A tryptophan at the very end of the chain marks this site, alongside a mix of other aromatic and charged side chains. The target is a nuclear transport factor 2 family protein from Alteromonadales, possibly one domain of it, and the binder was a helical 90-residue minibinder. All structures and binding effects described here were computed, and none was measured at the bench.

Target sequence: MKILNTILILAFLSFSANAQDDSCSNDCKKDLVENYLDNIVKIFVLGSTIDDIDVFLSQLHDDIKYEHEEYGANFTKVSWRDAFARQLEKGFYQERRRMDGRILKIIYGKNHAAVEYTYGIYSEEGKWEKDHVKFALFGFKESKISLVREYW

Starting binder: MEEAVDAILDFLYKLYKEVLGENEKFTYNSAAFMAMYLIRLYKKGVLKEEDVEFLEDEELREEVVKLIKEGKSEKEILDFVVEKLKEMSS

Modelled complex:
Amino acid sequence: MKILNTILILAFLSFSANAQDDSCSNDCKKDLVENYLDNIVKIFVLGSTIDDIDVFLSQLHDDIKYEHEEYGANFTKVSWRDAFARQLEKGFYQERRRMDGRILKIIYGKNHAAVEYTYGIYSEEGKWEKDHVKFALFGFKESKISLVREYW
Amino acid sequence: MEEAVDAILDFLYKLYKEVLGENEKFTYNSAAFMAMYLIRLYKKGVLKEEDVEFLEDEELREEVVKLIKEGKSEKEILDFVVEKLKEMSS
Repeated sequence: MKILNTILILAFLSFSANAQDDSCSNDCKKDLVENYLDNIVKIFVLGSTIDDIDVFLSQLHDDIKYEHEEYGANFTKVSWRDAFARQLEKGFYQERRRMDGRILKIIYGKNHAAVEYTYGIYSEEGKWEKDHVKFALFGFKESKISLVREYW
Repeated sequence: MEEAVDAILDFLYKLYKEVLGENEKFTYNSAAFMAMYLIRLYKKGVLKEEDVEFLEDEELREEVVKLIKEGKSEKEILDFVVEKLKEMSS
């Protein structure tokens, strides 16, 4: 009588929680800034609404800070909404020409990007033309824009 | 301070509304940058409260509209505005 002994080797698998890298890659940062530019220019055109402001703000971190020292602006998400809404109600958003915001130069940091950009305007011939060049520091948190500091 | 900033913004955006379609190179950004320049001069004390009050003058606005339609540079227009405000307030 021969008994075949099968040895079962039990491997103990330790499940360690994988540390997820939450860092926003350079492609992530560029995409966030491009989306920022795409949505903000929609506010400045004739026929914009409160919904355009809310769409723009919805892409930003809840802790967003907007800073423009020369203008004296220091906004949270709520106060930035209020500032846009006041300008909209005054009828200051009147651009009839197509605007398309573009990055002209970008330099990446660990949690920031230094960005040259412009809200370009299409000519009557349909050519996109660079407008005033703006410079801002963008900060990122949780893969969202959390700081916009203007230097123009 | 906020009243002066509002007066500057109102001036530039009224100009922008009036010149729409008259000068392709005058944009929303043109108005915004010119407003920032005047706000900067106000904050630095180059323009005073009494100077900024003259931004409501209709003749000044009409002269500036003419300069924009003539295609004057933003610098030329801003220099004219500052000079006229100082003249009117003196």

In the starting model, the binder's first helix lay against target Y71, F92, Q94 and E95. The following loop ran past target R97, and the second helix stretched from target F44 and Y93 across that tryptophan, W152, to E70. Each trial mutated the working design, meaning the best one so far, and was compared with it. Mutations always refer to the binder.

Trial 1 made E24L, and predicted affinity was lower. In the binder's loop, E24 had hydrogen bonded to target R97 through its backbone. Leucine keeps those backbone atoms, yet the variant could not be placed reliably. A greasy side chain may suit this polar spot poorly.

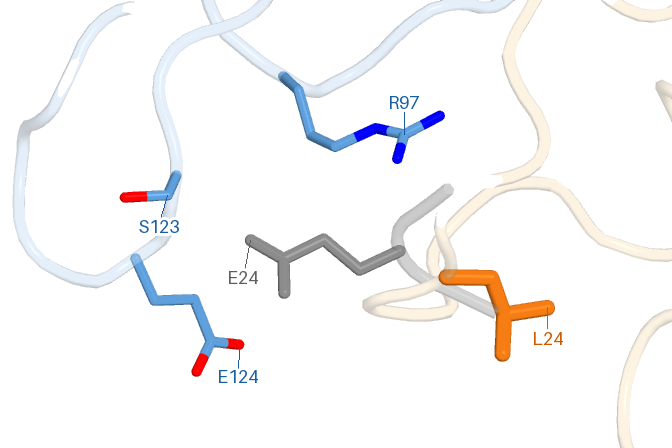
E24L near target R97, S123 and E124, with the old side chain gray, the new one orange and target residues blue. Only one of the repeated predictions is pictured each time, with dashes for its possible hydrogen bonds; only those that persist from model to model count as bonds in the text.

Trial 2 tried Y28F, and the modelled interface deteriorated sharply. In the second helix, Y28 had rested against target F44 and Y93, with its backbone hydrogen bonded to E95. Removing only the hydroxyl left no trustworthy binding mode, which the old contacts do not explain.

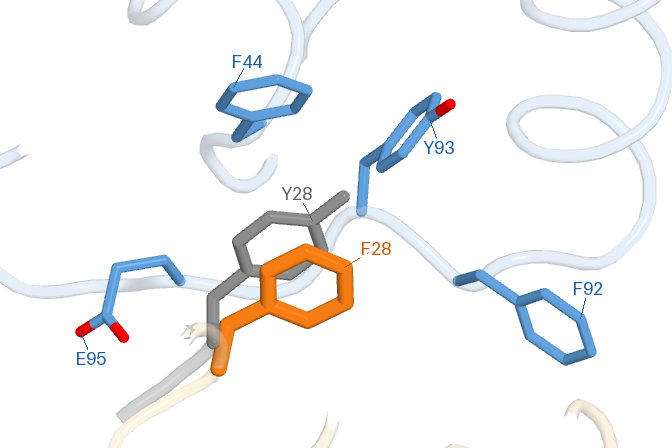
Y28F laid onto the earlier design's pose, with target F44, F92, Y93 and E95.

Trial 3 combined L9H, Y28F and A32S, and predicted affinity was higher. H9 lay against target Y71 as the leucine had, and F28 kept F44 and Y93 but not the backbone bond to E95. Where A32 had only grazed target W152, S32 sat against it and made a backbone hydrogen bond to Y71. Binder D10 also settled onto target F92. The effect of Y28F evidently depended on its company, though no single mutation could be credited. All three entered the working design.

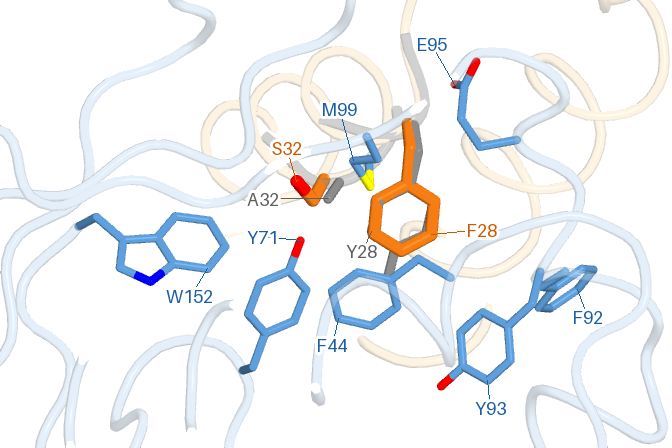
Y28F and A32S among target F44, Y71, F92, Y93, E95, M99 and W152.

With R40M in trial 4, predicted affinity was much lower. From the second helix, R40 had lain along target E70, formed a salt bridge with it and hydrogen bonded to the backbone of W152. Methionine offers length without the charge or hydrogen bond donors, which probably explains why no convincing complex emerged.

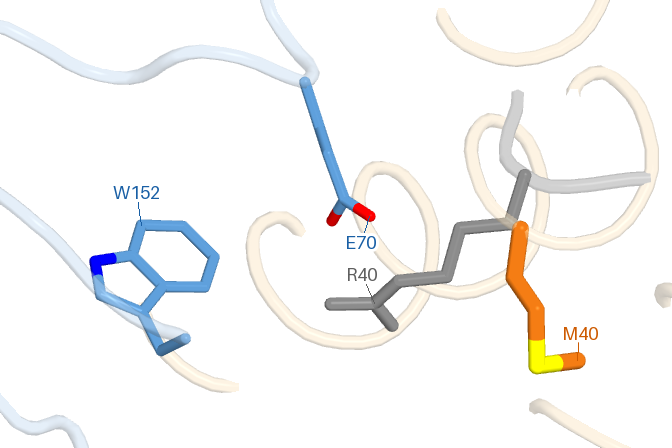
R40M superimposed on the earlier design's pose, beside target E70 and W152.

Trial 5 introduced L20H, F33R and K43E, and the modelled interface deteriorated badly. L20 had touched target Q94, F33 had nestled against H132, K134 and W152, and K43 had hydrogen bonded to the backbone of E70. The variant's placement was uncertain. Arginine near target K134 and glutamate near E70 could both bring repulsion, but the blame could not be divided.

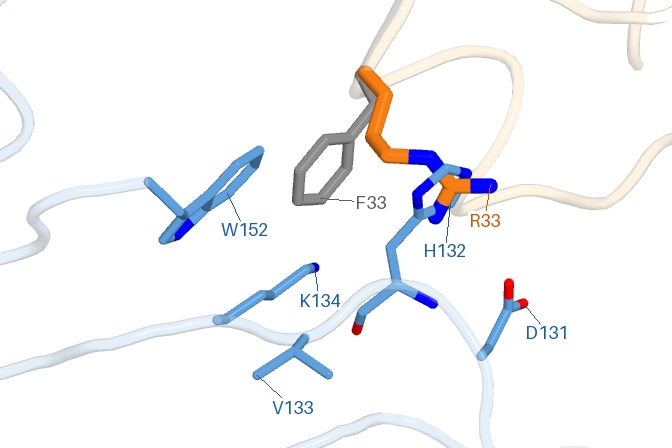
F33R laid onto the earlier design's pose, with target D131, H132, V133, K134 and W152.

In trial 6, N29S improved the modelled interface. Near the start of the second helix, N29 had hydrogen bonded to target D131 and the backbone of Y119. Serine gave those up, stayed against H132 and bonded to K134 instead. A smaller polar group may simply have fitted more comfortably here. N29S was carried forward.

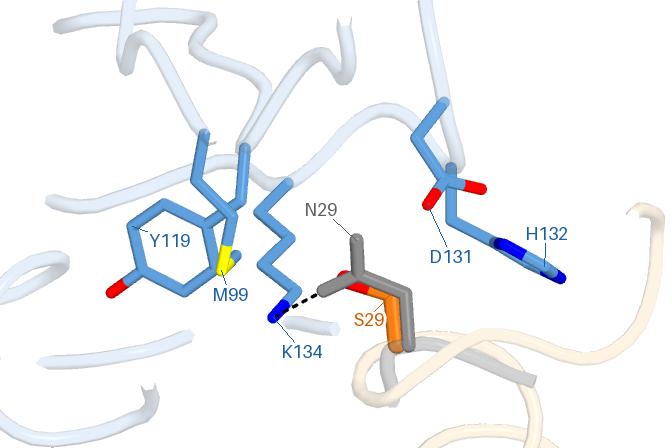
N29S with target M99, Y119, D131, H132 and K134.

Trial 7 brought D10Y, M36T and K43Y, and predicted affinity was far lower. D10 had formed a salt bridge with target K90 and leaned on F92, whereas tyrosine only brushed F92. T36 kept target Y71 and W152 but lost methionine's reach to H68 and E70. Y43 lay on Y71, abandoning the lysine's hydrogen bonds to the E69 and E70 backbone. Binder K14 also left F92, and S32 lost its bond to Y71. The missing polar anchors were a plausible cause, though none was isolated.

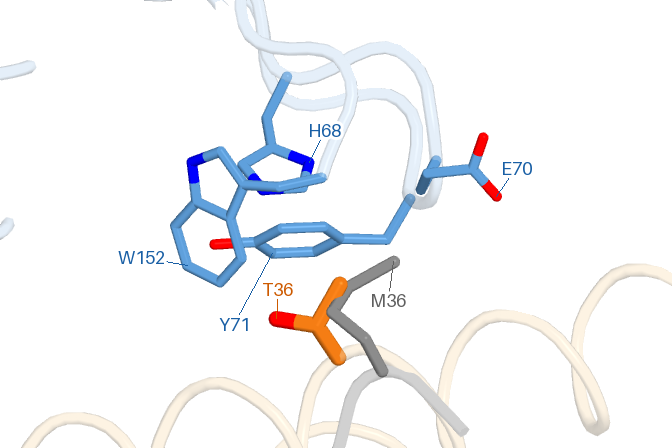
M36T facing target H68, E70, Y71 and W152.

F28V, A35D and M36D made up trial 8, and the modelled interface deteriorated severely. F28 had contacted target F44 and Y93, A35 had skimmed Y71, and M36 had filled the space by H68, E70, Y71 and W152. No dependable pose remained. Shrinking an aromatic anchor and putting carboxylates against rings near target E70 could each have been costly.

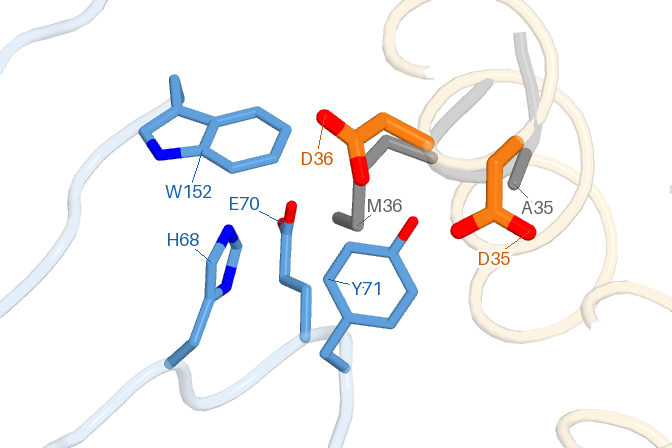
M36D and A35D overlaid on the earlier design's pose, with target H68, E70, Y71 and W152.

Trial 9 shortened an acid in the fifth helix with E74D, and predicted affinity was much lower. Aspartate kept the glutamate's hydrogen bond to target H132. Elsewhere, binder H9 gained a hydrogen bond to target Y71 while S32 lost one. These small shifts do not account for so large a drop.

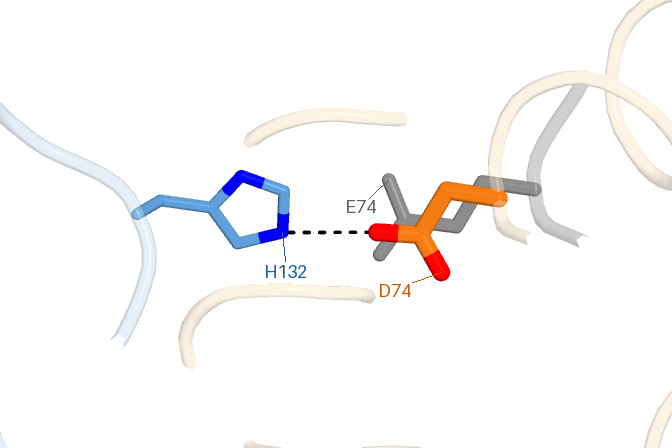
E74D beside target H132.

After F33M in trial 10, predicted affinity was about unchanged. Methionine covered target H132, K134 and W152 just as phenylalanine had, while the hydrogen bond to K134 passed from binder S29 to S32. Hydrophobic bulk seemed to be enough here, with or without a ring. The working design kept F33.

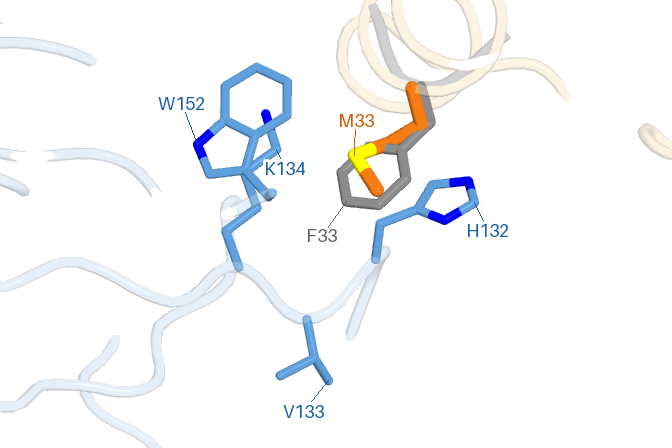
F33M against target H132, V133, K134 and W152.

Trial 11 combined Y16L, E24R and K43I, and the modelled interface deteriorated greatly. Y16, in the first helix, had lain on target Q94 and E95 and hydrogen bonded to both the side chain and backbone of E95. K43 had bonded to the E69 and E70 backbone. Leucine and isoleucine side chains can make no such bonds. R24 might have relieved the like-charge pairing of binder E24 with target E124, but it also put a positive charge near R97. With no reliable pose, these effects could not be separated.

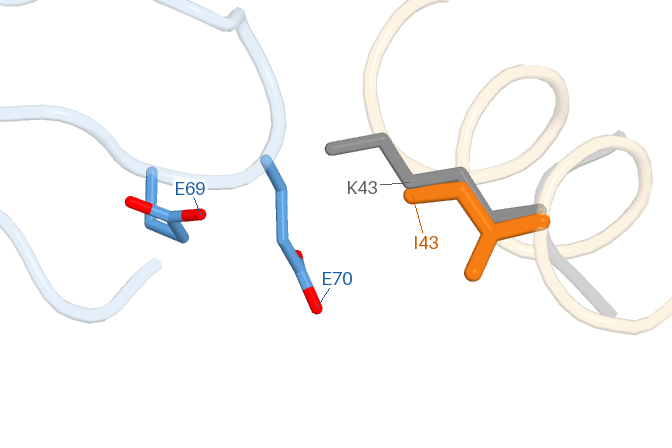
K43I laid onto the earlier design's pose, next to target E69 and E70.

For S29E, F33V and K43E in trial 12, predicted affinity was far lower. S29 had bonded to target K134, F33 had covered H132, K134 and W152, and K43 had held the backbone at E69 and E70. The complex could not be modelled with any certainty. Glutamate may have crowded position 29, valine may have underfilled 33, and E43 again put an acid near the target's glutamates.

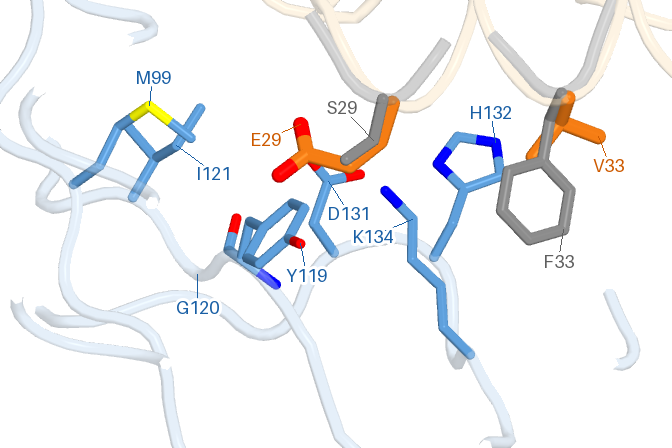
S29E and F33V superimposed on the earlier design's pose, with target residues including Y119, D131, H132 and K134.

Trial 13 made M36V, and the modelled interface improved. Valine gave up target H68 but stayed against E70, Y71 and W152. Binder H9 gained hydrogen bonds to target Y71 and Q87, while S32 lost its bond to Y71 and R40 its bond to the W152 backbone. A compact nonpolar side chain may have let the helices settle better. Similarly sized threonine and aspartate had fared poorly, but both are polar and came with other mutations. M36V joined the working design.

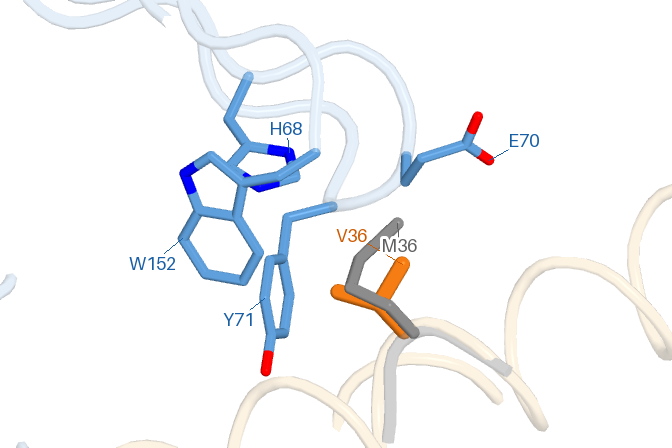
M36V with target H68, E70, Y71 and W152.

Trial 14 tested R40F, and predicted affinity was much lower. R40 had still been lying along target E70 and forming its salt bridge, and without it no credible pose was found. As with methionine, nonpolar bulk apparently could not stand in for the charge.

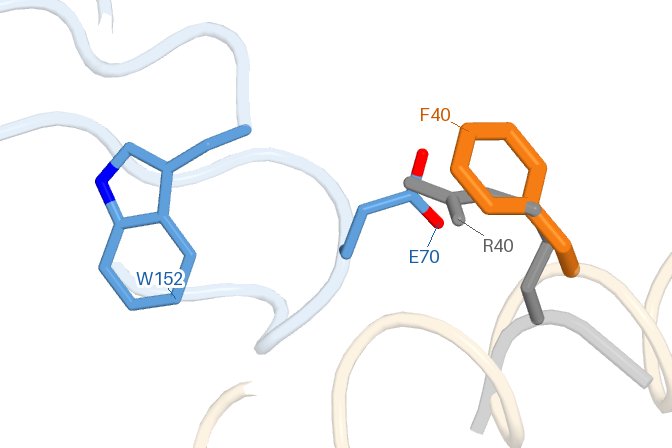
R40F overlaid on the earlier design's pose, near target E70 and W152.

With D10G in trial 15, the modelled interface deteriorated. Glycine lost the salt bridge to target K90 and hardly reached F92. Binder V5 also came away from target Y71, and K14 from F92. The aspartate probably helped seat the first helix, which glycine may also have made more flexible.

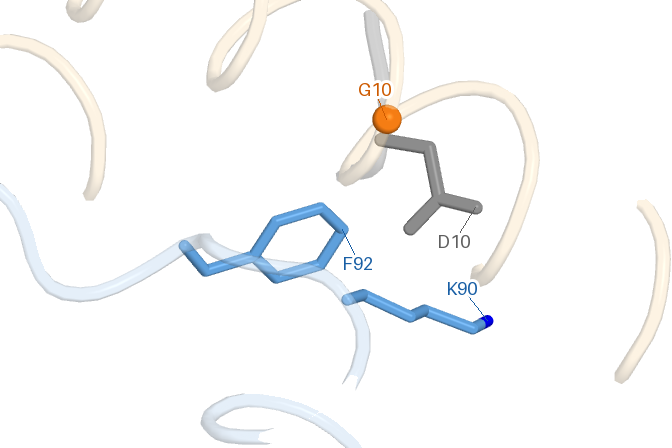
D10G beside target K90 and F92.

Trial 16 made E24H, and predicted affinity was far lower. The binder adopted a different pose, in which H24 only grazed target E95 and R97 and the backbone bond to R97 was gone. Removing the like charge near target E124 thus brought no net benefit. Together with E24L, this suggested that glutamate helped position the loop, perhaps through attraction to R97.

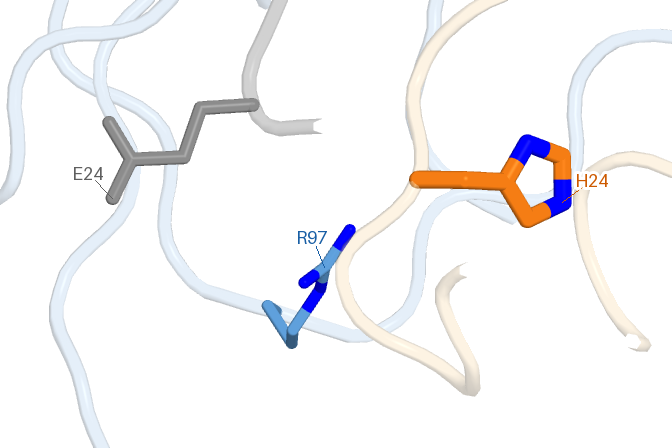
E24H near target R97, with the old binder laid onto the new pose.

Trial 17 reversed a charge with R40E, and the modelled interface deteriorated sharply. The new glutamate lay against target A73 instead of pairing with E70. Binder V36 and K43 also lost their hold on E70, and V5 left Y71. Repulsion from E70 was a likely cause, consistent with the other replacements that removed this positive charge.

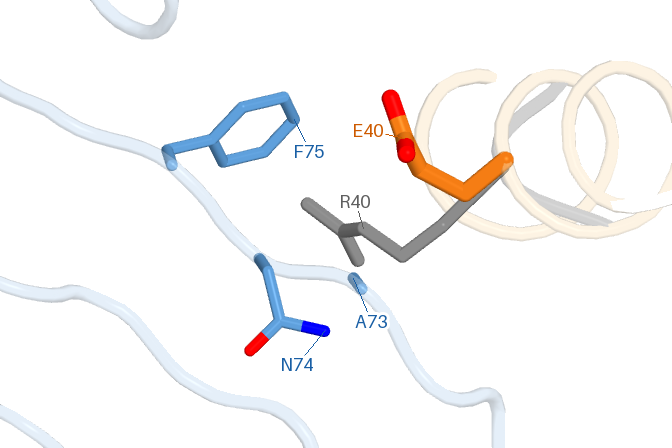
R40E with target A73, N74 and F75, the old binder laid onto the new pose.

Trial 18 repeated E74D, now with V36 present, and predicted affinity was lower. The bond to target H132 again survived. This time binder S32 regained its hydrogen bond to target Y71 and H9 lost its own, the reverse of trial 9, so that exchange explains little. Glutamate's extra reach may have allowed better geometry.

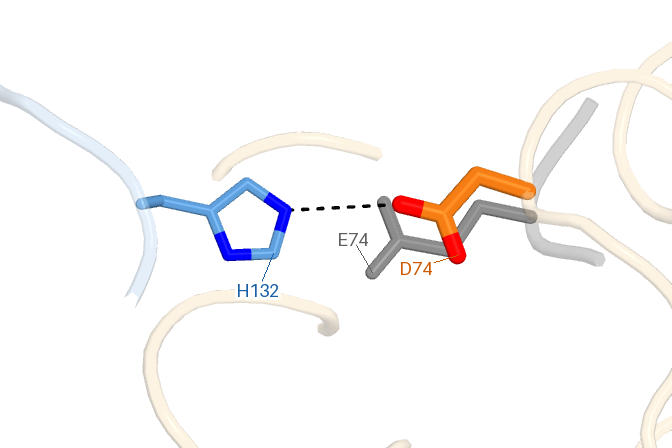
E74D next to target H132.

The best design overall came from trial 13 and carried L9H, Y28F, N29S, A32S and M36V. Its interface was modelled with confidence, and its predicted affinity was far higher than that of the start.

Final binder: MEEAVDAIHDFLYKLYKEVLGENEKFTFSSASFMAVYLIRLYKKGVLKEEDVEFLEDEELREEVVKLIKEGKSEKEILDFVVEKLKEMSS

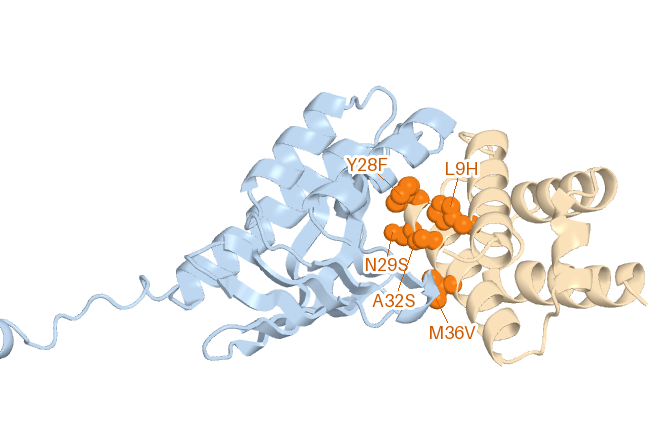
The final complex, with the target pale blue, the binder pale orange and side chains that differ from the start as orange spheres.

For this target, the predictions favored a nonpolar centre edged with specific polar contacts. In the second helix, that meant compact valine at binder position 36 against target Y71 and W152, a large hydrophobe such as phenylalanine or methionine at 33, and a small serine at 29 near K134. An aromatic at 28 met target F44 and Y93, but phenylalanine was favored only together with H9 and S32.

Around the edge, the clearest preference was for arginine at 40, facing target E70. The models also favored aspartate at 10 for K90, glutamate at 24 near R97, and glutamate over aspartate at 74 for H132. Binder Y16 and K43 made hydrogen bonds that look worth keeping, although neither was mutated alone. The changes to avoid, going by these predictions, are stripping those charges, placing acids near target E70, and assuming that a conservative swap is harmless because its contact survives.